The target is a bacterial DUF536 domain-containing protein.

Target sequence: MQPQETFTIKELSELFKMSRQAISKHIQKVDSSMIAKNERGYKVVLRSGVLQLARNLGNQMLLDRLHAYEQDTDKNVNIPSKNVVTNKLLDQLREENEFLREQLALREQNNSHIQKLLDQQQQLTLQA

Starting minibinder: SRRRRRMMIIMIQHDVRVMEIRSNPNLSPEEKQAALAQAEREYLAELIAVAEAPEDEEDDDDA

Predicted starting complex, target first:
Amino acid sequence: MQPQETFTIKELSELFKMSRQAISKHIQKVDSSMIAKNERGYKVVLRSGVLQLARNLGNQMLLDRLHAYEQDTDKNVNIPSKNVVTNKLLDQLREENEFLREQLALREQNNSHIQKLLDQQQQLTLQA
Amino acid sequence: SRRRRRMMIIMIQHDVRVMEIRSNPNLSPEEKQAALAQAEREYLAELIAVAEAPEDEEDDDDA
């Protein structure tokens, strides 16, 4: 027996980047057989209903990604470990920090150069 | 599980965001690189936040 995964209104709001109110409005157009309630009494939408919602909204990119995850659940969804994600974030922040420091150094050098040019122009004016 | 589903949502949204950036004809290669770097940073931060959050039974949408 393979029960369908269910999604709350909040999860759909995050998935579709829409307000809860907007999600609730569009769910009214989803087949009622694809809507249920969880043990807390909150409305939930079956995976088939999430696909229908994506189609009704015309969000083809999201629909394609949802289909890919549905078909590849056993093969392709490798949720990275916390350590891997943390190390990647640290590396990216280090690289960005180095880039920003380099940009600041270049701006300081440019400001210094501009100041020297202004001083030279002022000196030439005084000699006249 | 709830944590697994939250991470899946983050991954799907990241995939969509990356595809939107790469396919946007109004962005220069440099703008695409910057947007992709920002997207990656935010994606990793979201995954860490979910991994560190306690499993919360409260899934309520306050309307």
């Amino acid at each position: 027996m393979q029960p369908q995964e269910t999604f709350t209104i909040k999860e759909l709001s995050e998935l579709f980047k829409m307000s809860r109110q907007a999600i609730s409005k569009h769910i009214q157009k989803v087949d009622s057989s694809m809507i249920a309630k969880n043990e807390r009494g909150y409305k939930v939408v079956l995976r088939s209903g999430v696909l229908q919602l994506a189609r009704n909204l015309g969000n083809q990119m999201l629909l394609d990604r949802l289909h890919a995850y549905e078909q590849d659940t056993d093969k392709n969804v490798n949720i990275p470990s916390k350590n891997v994600v943390t190390n990647k974030l640290l590396d990216q922040l280090r690289e960005e920090n180095e880039f920003l420091r380099e940009q600041l150094a270049l701006r300081e050098q440019n400001n210094s150069h501009i100041q020297k040019l202004l001083d030279q122009q002022q000196q030439l004016t005084l000699q006249a | 599980s709830r944590r697994r589903r939250r991470m899946m949502i983050i991954m799907i949204q990241h995939d969509v965001r990356v595809m939107e950036i790469r396919s946007n004809p109004n962005l220069s290669p440099e703008e695409k690189q910057a947007a992709l770097a920002q997207a990656e940073r935010e994606y990793l931060a979201e995954l860490i936040a979910v991994a560190e959050a306690p499993e919360d039974e409260e899934d309520d949408d306050d309307a």

Every structure and every change in binding described here was computed from predicted interfaces, not measured.

The first variant carried the binder mutations R4I and I9T, and its predicted binding was much weaker. In the binder's first helix, R4 had rested on the target's I79, and I9 on the target's E11, E14 and L15. Threonine's smaller, more polar side chain may have covered that patch poorly, but no reliable complex emerged to separate the two effects.

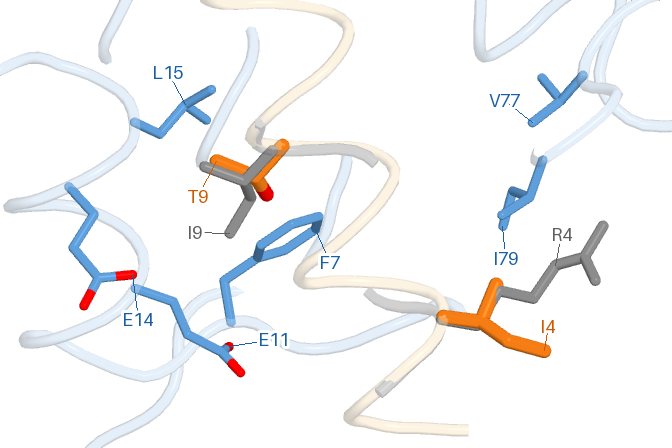
R4I and I9T laid onto the earlier pose near target E11, E14, L15 and I79, with old side chains gray, new ones orange and target residues blue. Dashes in these pictures mark polar contacts in a single prediction; the text goes by what most predictions agree on, which may be fewer bonds.

With M7L and D60E, predicted binding stayed about the same. Leucine kept methionine's hydrophobic contact with target I79. In the binder's acidic tail, the longer E60 lay against target Y42, which aspartate had only grazed. The starting design remained the current lead.

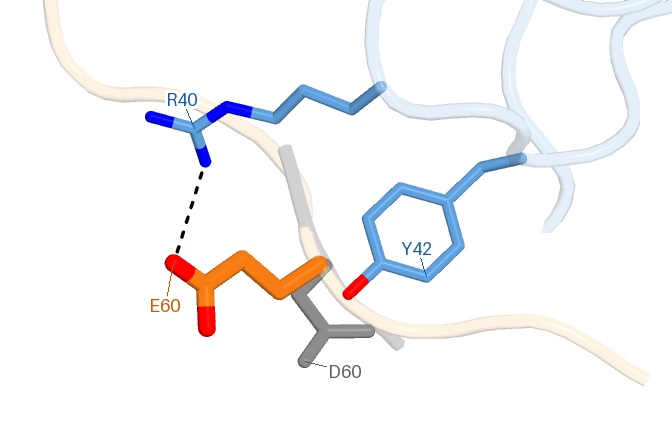
D60E beside target R40 and Y42.

Combining M7R, M8K and I48A made predicted binding much weaker, with no dependable pose. The methionines had covered target I79, F7 and Y69, while I48, in the second helix, had touched target V85 and L89. Burying lysine's charge against the aromatic F7 and Y69 was one plausible cost, though no mutation was isolated.

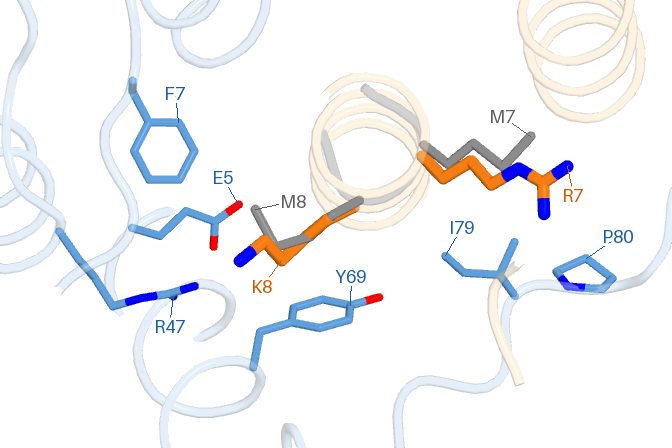
M8K and M7R laid onto the earlier pose near target F7, Y69 and I79.

I12V, I48Q and A63D left predicted binding essentially unchanged. Valine, though one carbon smaller, still reached target L15, L66 and Y69. Q48 exchanged hydrophobic packing for a hydrogen bond to target T86, suggesting that this site could accept a polar group. At the tail's end, D63 found no lasting partner.

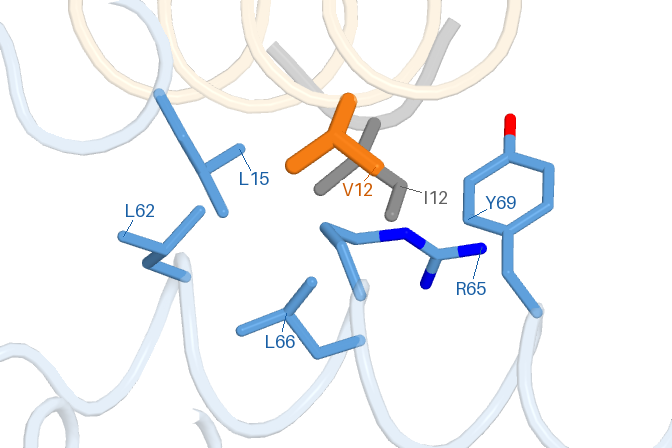
I12V among target L15, L62, R65, L66 and Y69.

Predicted binding also held level with D15E, A37H and L44P. E15 preserved the salt bridge to target R65 and the hydrogen bond to target Y69, while H37 lost alanine's backbone hydrogen bond to target Q92. Proline usually disrupts helices, yet P44 still touched target K88 and L89, giving up only V85.

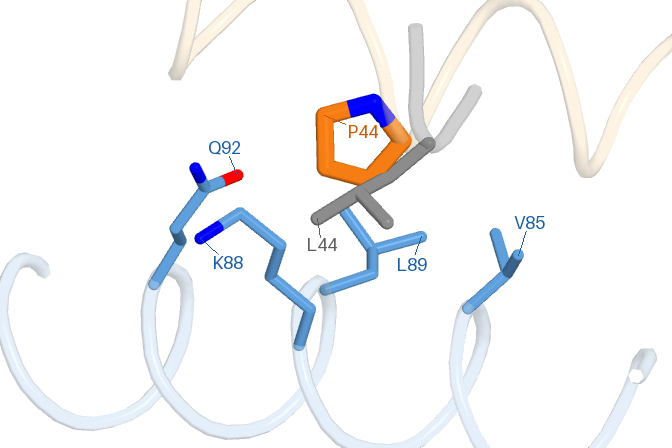
L44P facing target V85, K88, L89 and Q92.

The variant with R5E, M8D and L44V had much weaker predicted binding and could not be placed with confidence. R5 had formed salt bridges with target E5 and E11, so reversing its charge probably brought repulsion. D8 put a charge where methionine had met target F7 and Y69, and V44 shortened a side chain lying on target V85, K88 and L89. Any of these could have contributed.

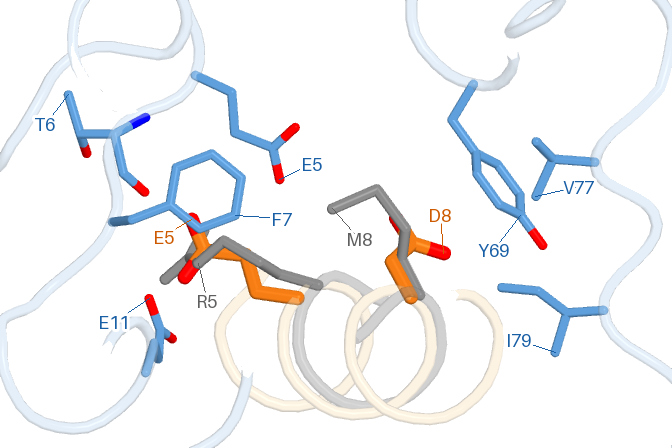
R5E and M8D laid onto the earlier pose near target E5, F7, E11 and Y69.

M7R, E40Q and I48Y produced no appreciable change in predicted binding. R7 still lay on target I79, presumably through its hydrocarbon stem, which made M7R a less likely cause of the earlier loss alongside M8K and I48A. Q40 let go of target Q92, and Y48 settled on target T86 and L89 instead of V85 and L89.

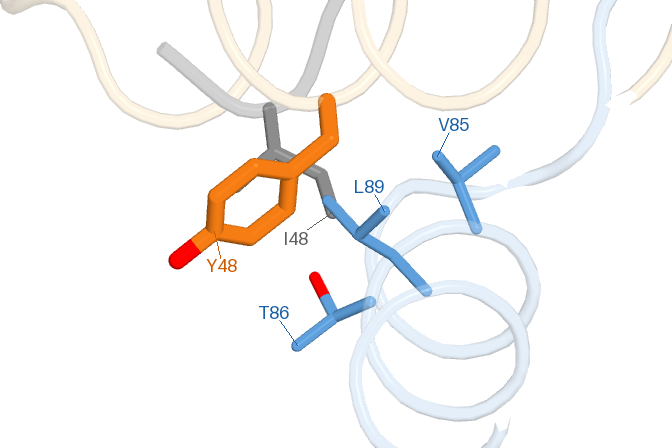
I48Y beside target V85, T86 and L89.

M11E, I12V and I48L together gave stronger predicted binding. Binder residue 11 moved from target I79 to Y69, and V12 added target R65 to its existing partners. Nearby, binder M8 gained target L66, and binder R3 replaced R4 on I79. Since L48 only brushed the target, the gain may have come from resettling the first helix, though no single mutation could be credited. This variant became the current lead, and all three mutations were carried forward.

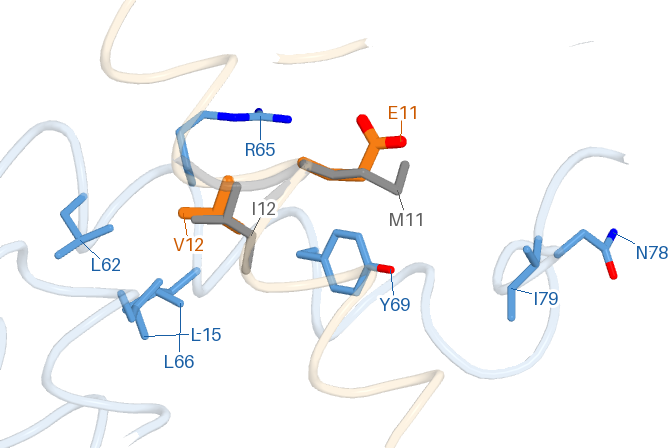
I12V and M11E near target L15, R65, L66, Y69 and I79.

On that background, M8R, E58K and D61N made predicted binding much weaker and left the pose uncertain. M8 had sat among target F7, L66 and Y69, a hydrophobic setting likely to disfavor arginine. In the tail, E58K placed a positive charge where glutamate had touched target R40, and D61N neutralized a residue lying on target T8 and Y42. Every charged replacement of M8 had now accompanied a large loss, always alongside other mutations.

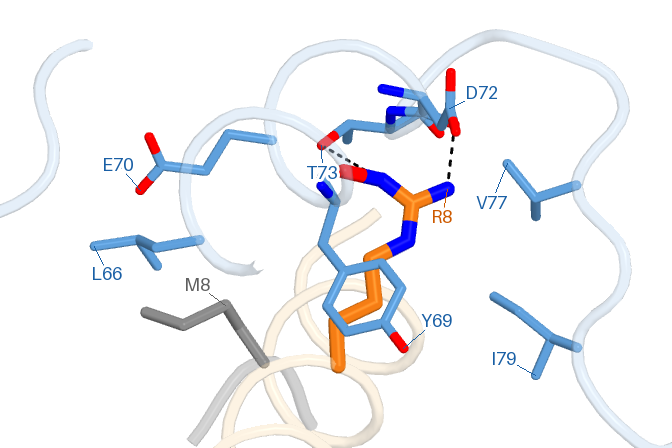
M8R near target L66, Y69, E70, V77 and I79.

Much weaker predicted binding followed I9K, Q13L and E20S, again without a trustworthy complex. I9 had lain across target E11, E14 and L15, and lysine may have fitted poorly despite the neighboring acids. L13 could not reproduce glutamine's side-chain hydrogen bond to the backbone of target L15. E20 had only skimmed target M61, offering little contact to lose.

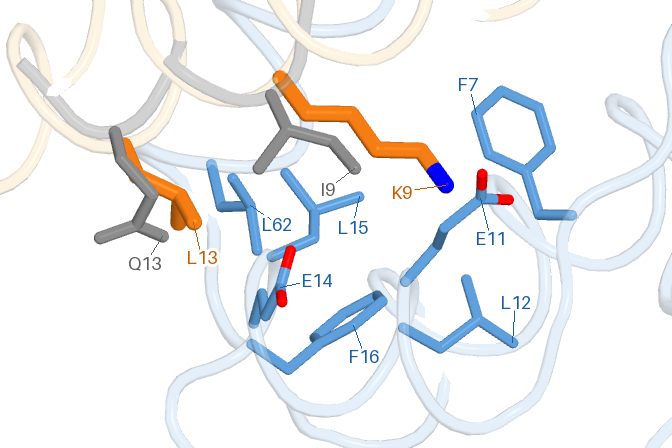
Q13L and I9K laid onto the earlier pose near target E11, E14, L15 and F16.

D15E paired with E40N left predicted binding close to that of the current lead. Either acid at binder position 15 formed the salt bridge with target R65. N40 stayed against target Q92 and added a hydrogen bond to it, without an evident benefit.

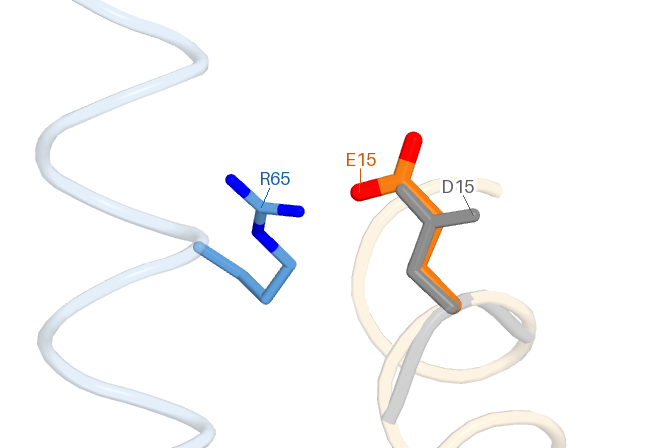
D15E beside target R65.

For E20S, E52M and D60E, predicted binding was likewise little changed. S20 grazed target M61 as glutamate had, and E60 remained peripheral. M52 kept touching target K82 without the salt bridge, so that charge pair appeared dispensable. The tolerance of E20S here pointed toward I9K or Q13L in the earlier loss.

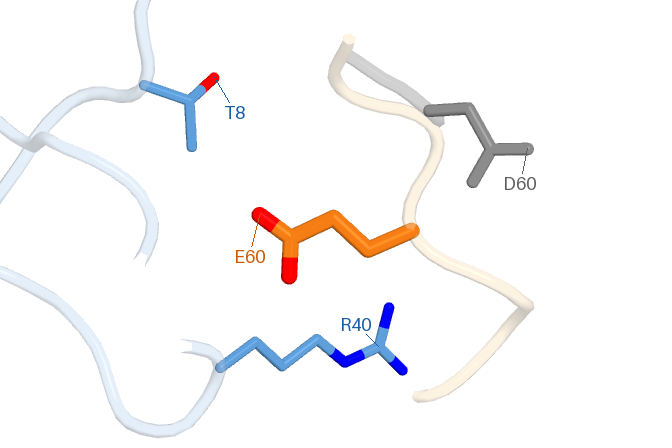
D60E near target T8 and R40, with the old binder laid onto the new pose.

With R3I, V16A and L44I, predicted binding became much weaker, and no convincing pose was found. R3 had touched target I79, and L44 target K88 and L89. V16 had fitted against target M61, L62 and R65, where alanine may have left a gap. Isoleucine's branch near the backbone could also have altered packing at position 44, but the causes stayed unresolved.

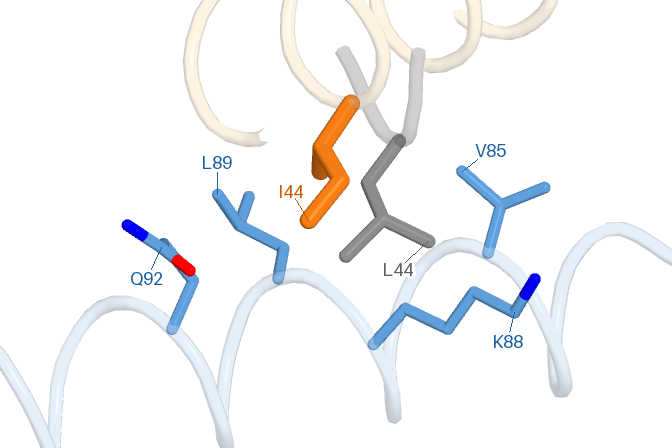
L44I facing target V85, K88, L89 and Q92.

V12Y, A45F and D62R resulted in much weaker predicted binding, with the binder's placement in doubt. V12 had nestled among target L15, R65, L66 and Y69, a site that accepted isoleucine and valine but was perhaps too tight for tyrosine. A45 had no stable target partner and D62 only glancing ones, although a new ring or a reversed charge could also have done harm.

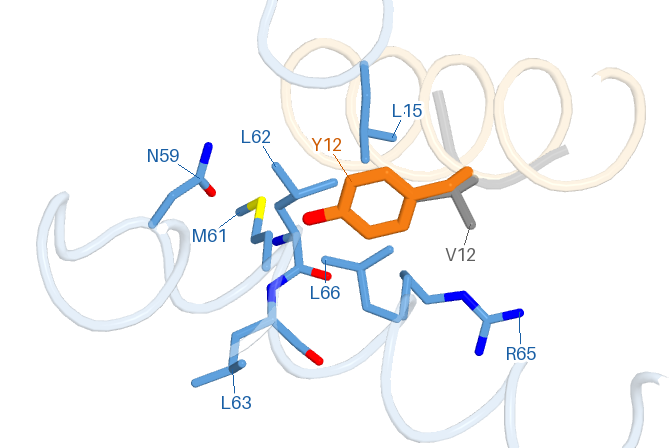
V12Y laid onto the earlier pose among target L15, L62, R65 and L66.

Predicted binding grew stronger with V16I and A34R. I16 kept target M61, L62 and R65 as partners, and its extra carbon may have filled the space better. Like alanine, R34 had no sustained target contact, though an indirect effect remained possible. Elsewhere, binder M8 gained target L15 and binder M19 gained target M61, while binder D15 lost its salt bridge. Both mutations passed into the current lead.

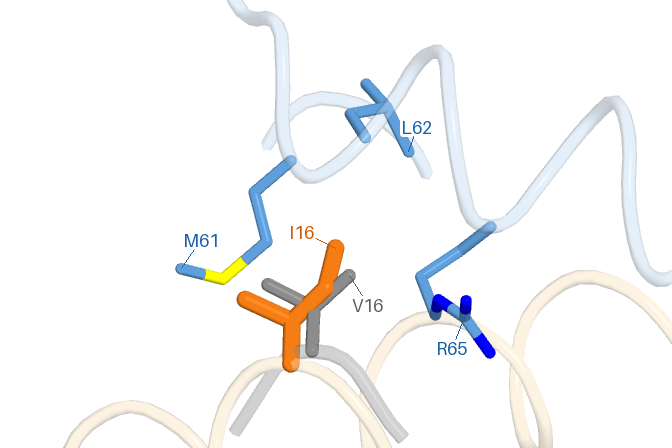
V16I against target M61, L62 and R65.

I9L, A51E and D61Y made predicted binding much weaker and yielded no reliable arrangement. Leucine changed the shape presented to target E11, E14 and L15, and tyrosine added bulk where D61 had touched target Y42. A51 had rested on target K82, which might have been expected to welcome glutamate. The old contacts did not explain the loss, although replacing I9 was again part of it.

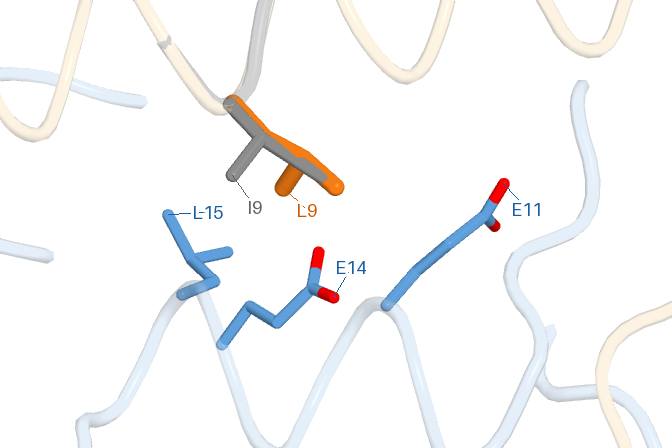
I9L beside target E11, E14 and L15.

Q13D, A37M and A51L brought stronger predicted binding. D13 traded the hydrogen bond to target L15 for a salt bridge with target K17. M37 retained the backbone hydrogen bond to target Q92 and reached target E95, E96 and F99, while L51 extended from target K82 to P80 and V85. Larger hydrophobic side chains thus covered surface that the alanines had missed, a plausible source of the gain. New salt bridges also joined binder R6 to target E14 and binder E11 to target K75. All three mutations joined the current lead.

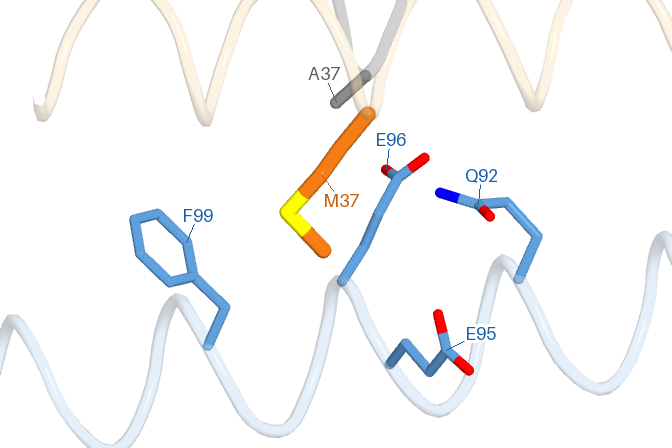
A37M along target Q92, E95, E96 and F99.

With M7L, D15E and E20Q, predicted binding was stronger, and the pose shifted. L7 kept target I79 but released P80, and E15 left target R65, only brushing M61. Where glutamate had made little contact, Q20 rested on target A54 and hydrogen-bonded to its backbone. Binder S1 and R5 gained backbone hydrogen bonds to target Y69. M7L and D15E had appeared in neutral variants before, making E20Q a tempting but unproven explanation. All three were kept.

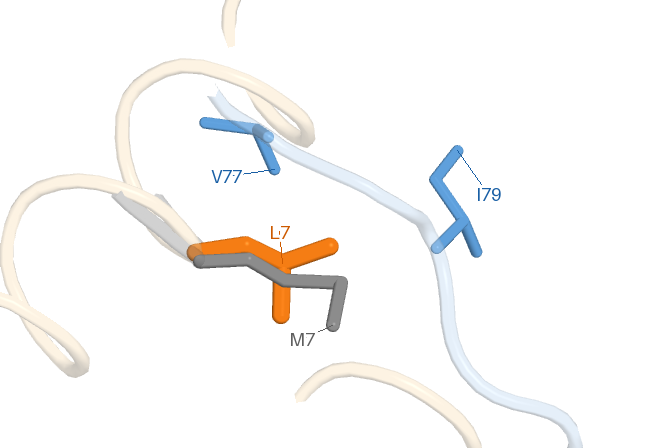
M7L beside target V77 and I79, with the old binder laid onto the new pose.

That variant was the best overall, with a confidently modelled interface and much stronger predicted binding than the starting design.

Final minibinder: SRRRRRLMIIEVDHEIRVMQIRSNPNLSPEEKQRALMQAEREYLAELLAVLEAPEDEEDDDDA

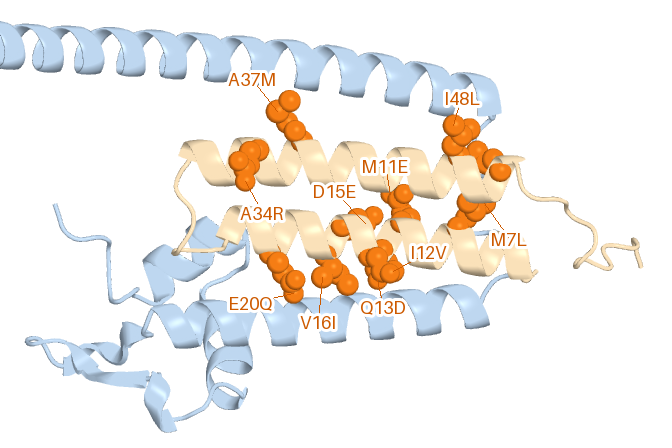
The final complex, with the target pale blue, the binder pale orange and side chains that differ from the start as orange spheres.

The predictions favored a binder that covered this target with two helices. On the first, they favored hydrophobic side chains: methionine at 8 against target R65 and Y69, compact valine at 12 against target L62 and R65, and isoleucine at 16 against target G58, M61 and L62. Binder M19 and P25 extended that surface to target F16, A54, L57, F7, V50 and L51, and glutamine at 20 supplied a hydrogen bond to target A54. Position 7 accepted several side chains able to lie on target I79.

On the second helix, the predictions favored methionine at 37 against target E96 and F99, and leucines at 44, 47 and 51 along target P80, K82, V85, K88 and L89. Binder R41 held a salt bridge with target E96, while positions 40, 48 and 52 were more forgiving.

The changes to avoid were a charge at binder position 8, a bulky ring at 12, a smaller residue at 16 and an acid at 5. Replacements of I9 and D61 also consistently accompanied much weaker predicted binding, although neither residue was a steady contact in the final pose. Because every such loss involved several mutations, these cautions remained inferences from the predictions.